# A Minibinder for an HPr Family Phosphocarrier Protein

The target is an HPr family phosphocarrier protein from Gammaproteobacteria. Its site spans two helical stretches and nearby loops, with a methionine-rich patch and some polar and charged side chains.

Target sequence: MNPSNCATMITCHTTIINKLGLHARAAAKFVSTASAYGCDIQVGKDGQYVNGKSIMSVMMLAASKGTELELQFDGDDAEQAQAALLELINNRFDEAE

Starting binder, 72 residues: SDEEDEKLFKKFKKAMNEFVKKYFFGSSDKEEIEKAFQELIKYYLKLLDSGSKFAEIAEKLLDKLKEEAKKQ

Computed backbone of the complex, before any changes:
């Protein structure tokens, strides 16, 4: 049993799969979801990392469909934040395509 | 309605002007800039959701703004 996996720092990779990518609506949903959690959330694209709780920063990534993102979570609720954001992304930000 | 569309577009333009003022000409306070951008996106999304005739113009303005912001 490795209890240290109780999430002080988590790194994962995910791919944007919705047609429009991280456009205004998707970015707003991302940030709204991320802001519900206390942990620090960083979003990486092409080696550039931004605050996942800033809609301006997230939109400026310009992540299109097929873009791989690195998500970093640091804090007590990191596992919950990861699960919520991966679910949102994998559900195409609740977009039909 | 056309009246509601024009009122909403005026709010979008006001929010854009406030963001431009803070980001390009004034504030170094990241929180003030972020809040101004949040307000801008709020009205942009309302234009999209209402099917406003101004949605395409607003999108082009927002795209231009993002490109100018990247140059900073």
């Amino acid at each position: 049993m490795n209890p240290s996996n109780c999430a002080t720092m988590i790194t994962c990779h995910t791919t944007i799969i919705n047609k429009l990518g991280l456009h205004a609506r998707a970015a707003a949903k991302f940030v709204s979801t991320a802001s519900a959690y206390g942990c620090d959330i960083q979003v990486g694209k092409d080696g550039q990392y931004v605050n996942g709780k800033s809609i301006m920063s997230v939109m400026m990534l310009a992540a299109s469909k097929g873009t791989e993102l690195e998500l970093q979570f640091d804090g007590d609720d990191a596992e919950q934040a990861q699960a919520a954001l991966l679910e949102l992304i994998n559900n195409r930000f609740d977009e039909a395509e | 309605s056309d009246e509601e569309d024009e009122k909403l577009f005026k709010k979008f333009k006001k929010a854009m002007n406030e963001f431009v003022k803070k980001y390009f000409f004034g504030s170094s306070d990241k929180e003030e800039i972020e809040k101004a951008f949040q307000e801008l996106i709020k009205y942009y999304l309302k234009l999209l959701d209402s099917g406003s005739k101004f949605a395409e113009i607003a999108e082009k303005l927002l795209d231009k703004l993002k490109e100018e912001a990247k140059k900073q």

All structures and binding effects here are computed, not measured in a laboratory. Each candidate is made from and compared with the incumbent, the best design so far, and its replacements carry forward only if it becomes the new incumbent. Target residues are always labelled as such, and all others are the binder's.

## Helices 1 and 2 across the site

Problem: On helix 2, Leu48 grazes target Arg25 and Asp49 forms a salt bridge with it. Suppose someone swaps in L48F/D49I. Would that be an upgrade for binding?

Solution: No, a large predicted downgrade. The candidate cannot be placed reliably on the target. Losing the charge pair is a plausible cause, but the two replacements are not separated.

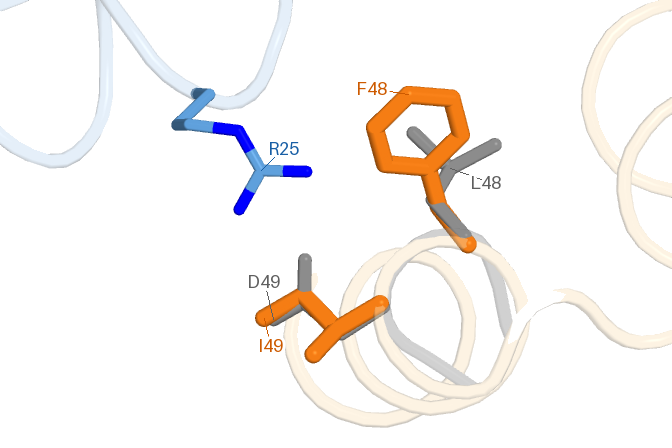
L48F/D49I is laid onto the incumbent's pose near target Arg25, with old side chains gray, new ones orange and target residues blue. These views use one predicted model apiece and draw its polar contacts as dashes; some don't hold up in repeat predictions, and the text doesn't count them.

Problem: Tyr44 on helix 2 rests against target Ala24. Does Y44I reduce the binder's affinity?

Solution: Yes, it reduces predicted affinity. Ile44 hardly reaches target Ala24, although Ile33 gains contact with target Met56. The shorter side chain probably covers the small alanine less well than a ring does.

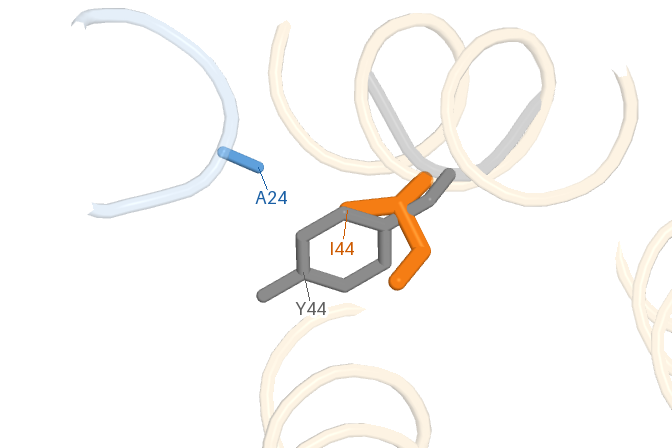
Y44I is shown with target Ala24.

Problem: Phe19 on helix 1 lies against target Met56. Does F19L reduce binding?

Solution: Yes, modelled binding falls. Leu19 keeps no steady target contact. Aromatic rings pair well with methionine sulfur, and leucine apparently lacks the reach or shape to substitute.

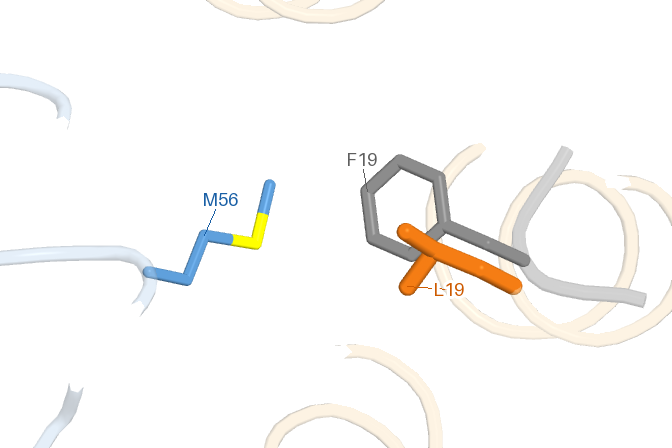
F19L appears with target Met56.

Problem: Glu34 on helix 2 sits against target Ser54, hydrogen bonding to it and to the backbone of target Ile55. Would swapping in E34L be an upgrade?

Solution: No, a severe downgrade is predicted, and no dependable binding arrangement emerges. Leucine's side chain cannot accept hydrogen bonds, which suggests that these bonds help position the binder.

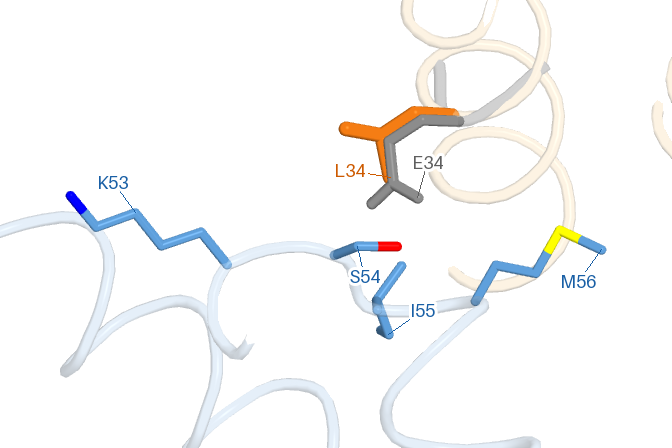
E34L is overlaid on the incumbent's pose with target Lys53, Ser54, Ile55 and Met56.

Problem: Leu45 on helix 2 touches target Ala24 and Arg25. Does L45K reduce affinity?

Solution: Yes, computed affinity drops sharply, and the binder's placement becomes uncertain. Lysine likely spoils a nonpolar contact while bringing positive charge close to the target's arginine.

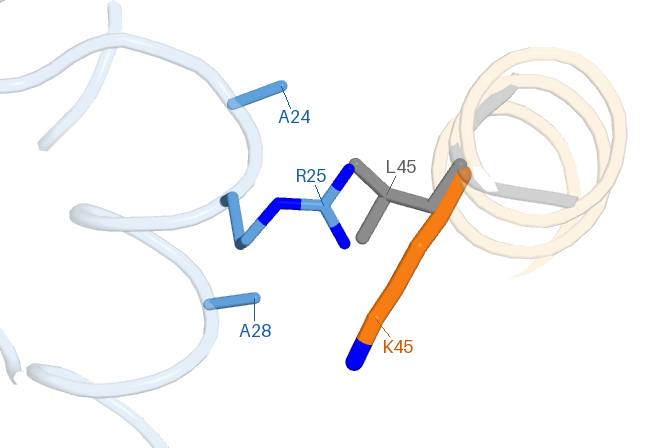
L45K is superimposed on the incumbent's pose with target Ala24, Arg25 and Ala28.

Problem: Asp49 pairs with target Arg25, and glutamate carries the same charge. Does D49E reduce binding?

Solution: Yes, predicted binding falls greatly. With no trustworthy pose, contacts cannot show why. Charge alone seems insufficient, and glutamate's extra methylene may misplace the carboxylate.

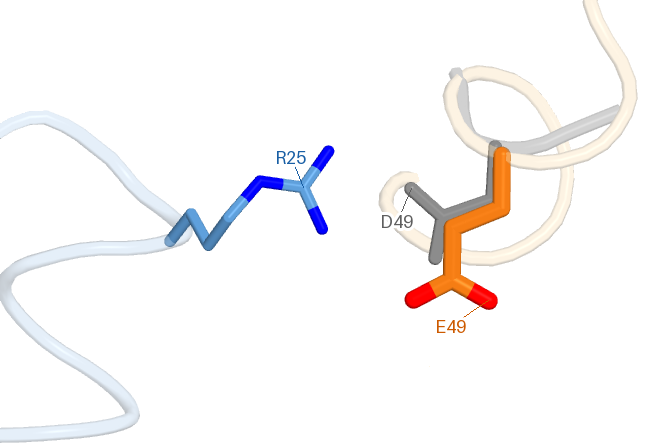
D49E is laid onto the incumbent's pose beside target Arg25.

Problem: Leu48 only brushes target Arg25, and Ser50, also on helix 2, has no steady target contact. Suppose someone swaps in L48E/S50P. Is that an upgrade?

Solution: No, the prediction is more of a wash, so the incumbent stays. Target Arg25 gains a salt bridge with Glu48 and a hydrogen bond with the Leu45 backbone. Pro50 stays off the target, and Lys70 loses contact with target Met60. Gains and costs may cancel.

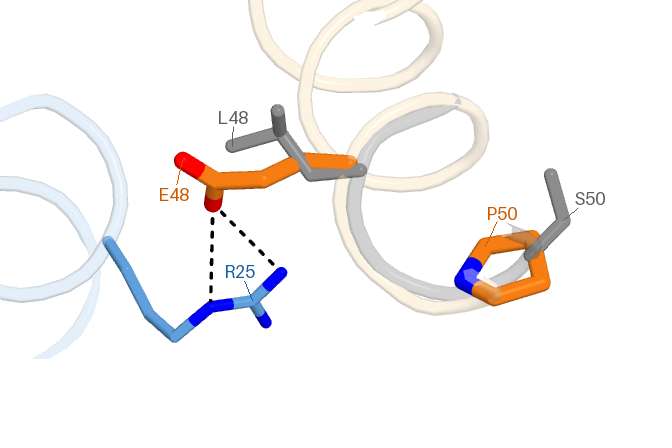
L48E/S50P is shown with target Arg25.

## The methionine patch and its flanks

Problem: Lys70 on helix 3 leans on target Met60. Does K70R reduce affinity?

Solution: No, it raises predicted affinity, and this candidate becomes the incumbent. Arg70 keeps the contact and adds a hydrogen bond to the backbone of target Met60, while Ile33 now meets target Met56. Arginine's broad guanidinium group probably reaches the backbone more readily than lysine's amine.

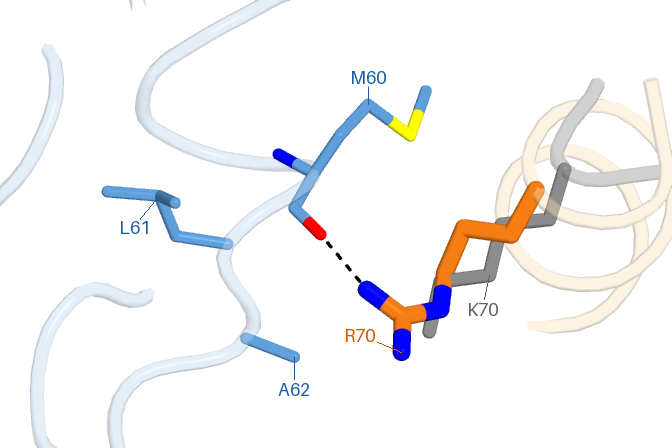
K70R appears with target Met60, Leu61 and Ala62.

Problem: With Arg70 in place, Tyr44 still covers target Ala24. Does Y44I reduce binding in this setting?

Solution: Yes, computed binding declines again. Ile44 once more only skims target Ala24, consistent with a loss of packing.

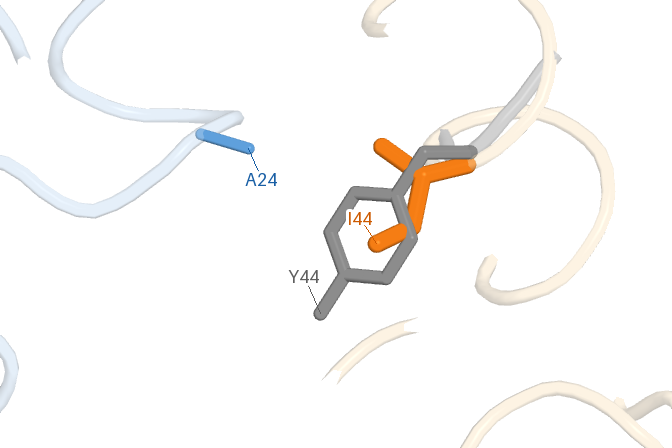
Y44I is drawn beside target Ala24.

Problem: Phe37 on helix 2 nestles among target Ile55, Met56, Met59 and Met60, while Arg70 touches and hydrogen bonds to that last methionine. Would swapping in F37M/R70K be an upgrade?

Solution: No, a large modelled downgrade. Met37 reaches only target Ile55 and Met56, and Lys70 keeps its contact without the hydrogen bond. Ile41 loses target Ala24 and Ile55, and Leu45 loses target Ala24. Undoing the arginine gain probably costs something, and removing the ring may loosen helix 2, though F37M is not tested alone.

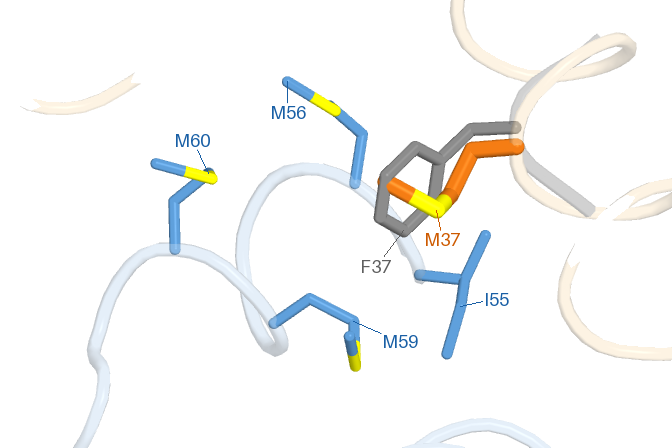
F37M is shown with target Ile55, Met56, Met59 and Met60.

Problem: Ser50 has no steady partner on the target. Does S50P alone reduce affinity?

Solution: Yes, expected affinity goes down. Pro50 has no partner either, but Ile41 loses contact with target Ala24. Proline lacks a backbone amide hydrogen and may disturb helix 2, acting indirectly.

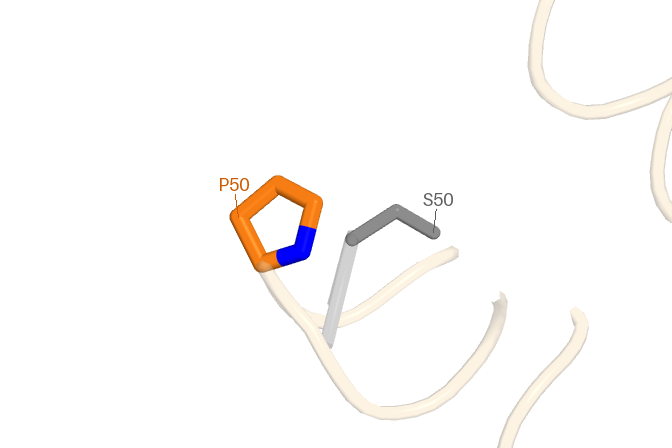
S50P is shown with no target residue near enough to draw.

Problem: Glu34 hydrogen bonds to target Ser54 and the backbone of target Ile55. Does E34R reduce binding?

Solution: Yes, predicted binding drops steeply, leaving no credible pose. Arginine is polar, but its side chain donates hydrogen bonds. Together with E34L, this points to a need for an acceptor, perhaps a negatively charged one.

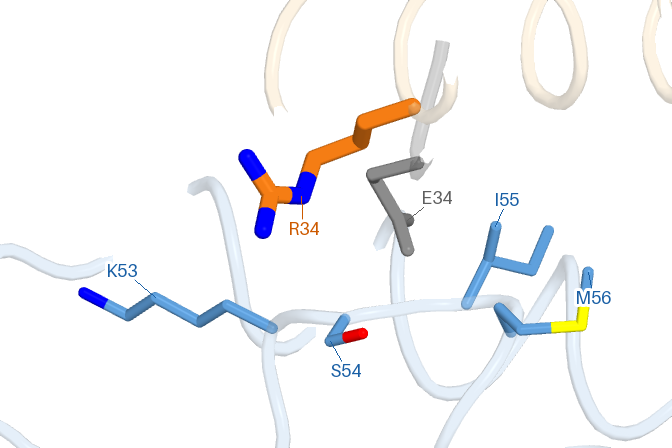
E34R is overlaid on the incumbent's pose with target Lys53, Ser54, Ile55 and Met56.

Problem: Ile33 on helix 2 contacts target Met56. Suppose someone swaps in I33V. Would that be an upgrade?

Solution: No, predicted binding is about the same, and Ile33 stays. Val33 also touches target Met56, so isoleucine's extra carbon appears dispensable.

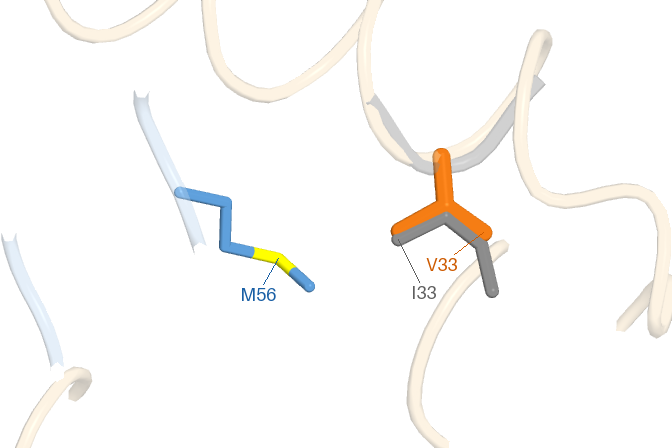
I33V appears beside target Met56.

## The helices around the central contacts

Problem: Met16 on helix 1 makes no lasting contact with the target. Does M16K reduce affinity?

Solution: No, it raises computed affinity, giving a new incumbent. Lys16 makes no lasting contact either, so the contacts do not explain the gain. An effect on the binder's own fold or charge is possible.

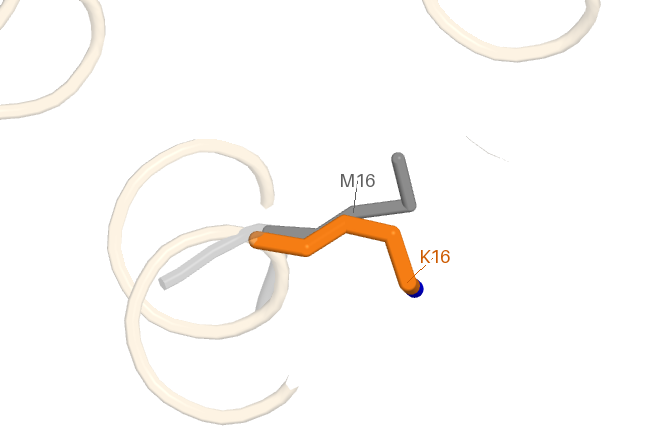
M16K is shown with no target residue close enough to include.

Problem: Phe19 meets target Met56, and Lys66 on helix 3 lies along target Met59 and Met60. Does F19Y/K66H reduce binding?

Solution: Yes, modelled binding is far weaker, and the docking is unreliable. The added hydroxyl may suit a nonpolar spot poorly, or histidine may fail to mimic lysine's long hydrocarbon stem. Either or both could be responsible.

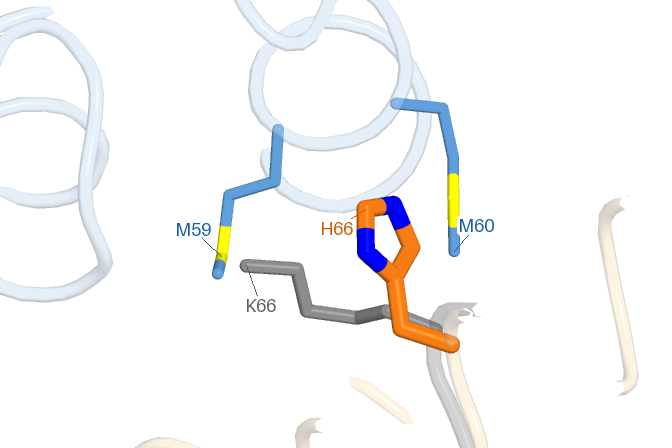
K66H is laid onto the incumbent's pose with target Met59 and Met60.

Problem: Tyr44 rests on target Ala24, and Asp49 bridges to target Arg25. Would swapping in Y44Q/D49P be an upgrade?

Solution: No, a large predicted downgrade. Gln44 scarcely meets target Ala24, Pro49 has no steady target contact, and Lys66 loses target Met59. Thinner packing, the missing salt bridge and a proline in the helix may all contribute.

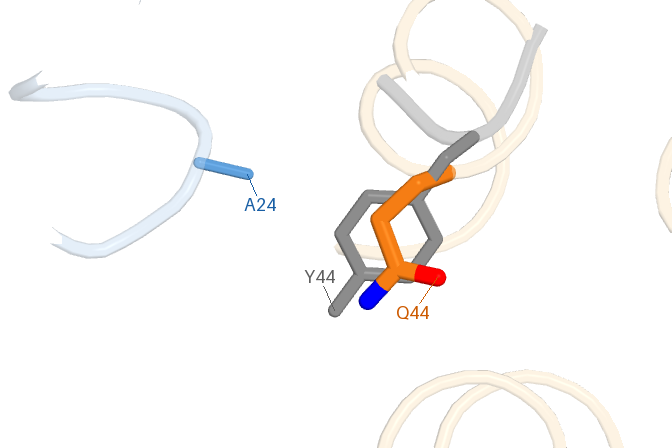
Y44Q is drawn with target Ala24.

Problem: Tyr44 contacts target Ala24, while Ala69 on helix 3 touches target Met60. Does Y44I/A69V reduce affinity?

Solution: No, it raises predicted affinity, and both replacements enter the incumbent. Ile44 only grazes target Ala24, and Val69 sits against target Met60. Arg70 gains contact with target Ala62 but also nears the like charge of target Lys45. Since Y44I alone fares worse in earlier incumbents, fuller packing by valine is a reasonable guess, but A69V is never isolated and Lys16 is now present too.

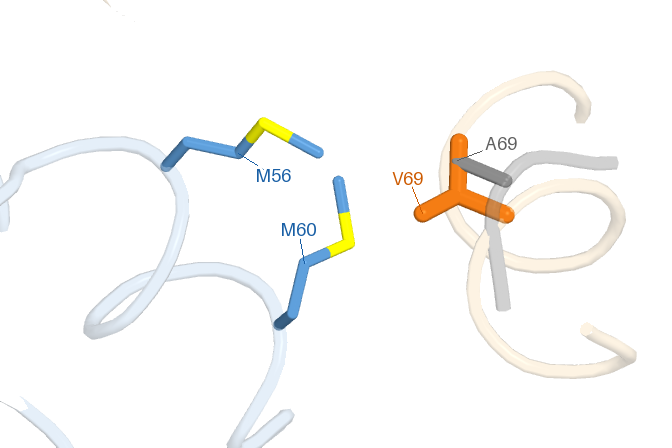
A69V appears with target Met56 and Met60.

Problem: On helix 1, Lys7 has no steady target contact and Tyr23 lies against target Met56. Does K7R/Y23F reduce binding?

Solution: No, computed binding holds, and the incumbent is unchanged. Arg7 stays off the target and Phe23 keeps the contact with target Met56, suggesting that the tyrosine hydroxyl adds little.

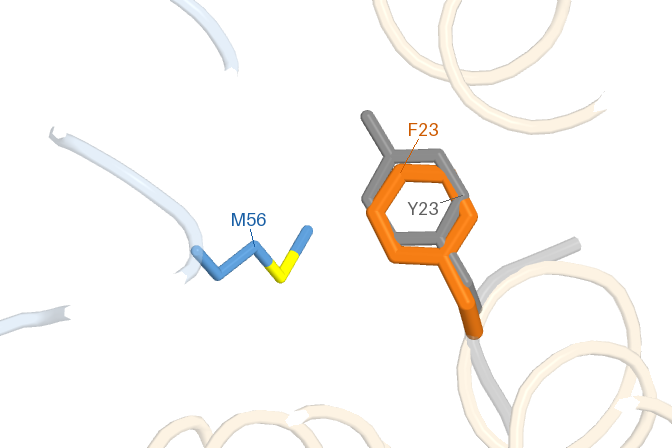
Y23F is shown beside target Met56.

## The whole interface

The best design carries M16K/Y44I/A69V/K70R. It is predicted to bind far better than the start, and its interface is modelled with confidence.

Final sequence: SDEEDEKLFKKFKKAKNEFVKKYFFGSSDKEEIEKAFQELIKYILKLLDSGSKFAEIAEKLLDKLKEEVRKQ

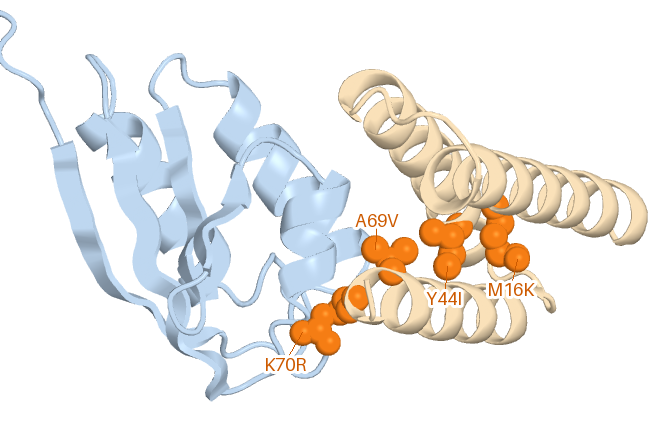
The final complex shows the target in pale blue and the binder in pale orange, with side chains that differ from the start as orange spheres.

The predictions favor a nonpolar cover over target Ile55, Met56, Met59 and Met60. Phe37 sits at its center, supported by Ile41. Around target Met56, they favor phenylalanine over leucine at position 19, while tolerating tyrosine or phenylalanine at 23 and isoleucine or valine at 33. Lys66, Val69 and Arg70 surround target Met60, with arginine preferred to lysine at 70, probably for its hydrogen bond to the target backbone.

Beside this patch, the predictions favor precise polar partners: Glu34 for target Ser54 and the adjoining backbone, and the short acid Asp49 for target Arg25, with nonpolar Leu45 alongside. Lys16 helps without any steady target contact.

They disfavor leucine or arginine at 34, lysine at 45, even glutamate at 49, and proline at 50 on its own. Candidates that replace Phe37 or Lys66 also fare badly, though each carries a second replacement. Giving up the ring at 44 comes out ahead only in the candidate that also has Val69.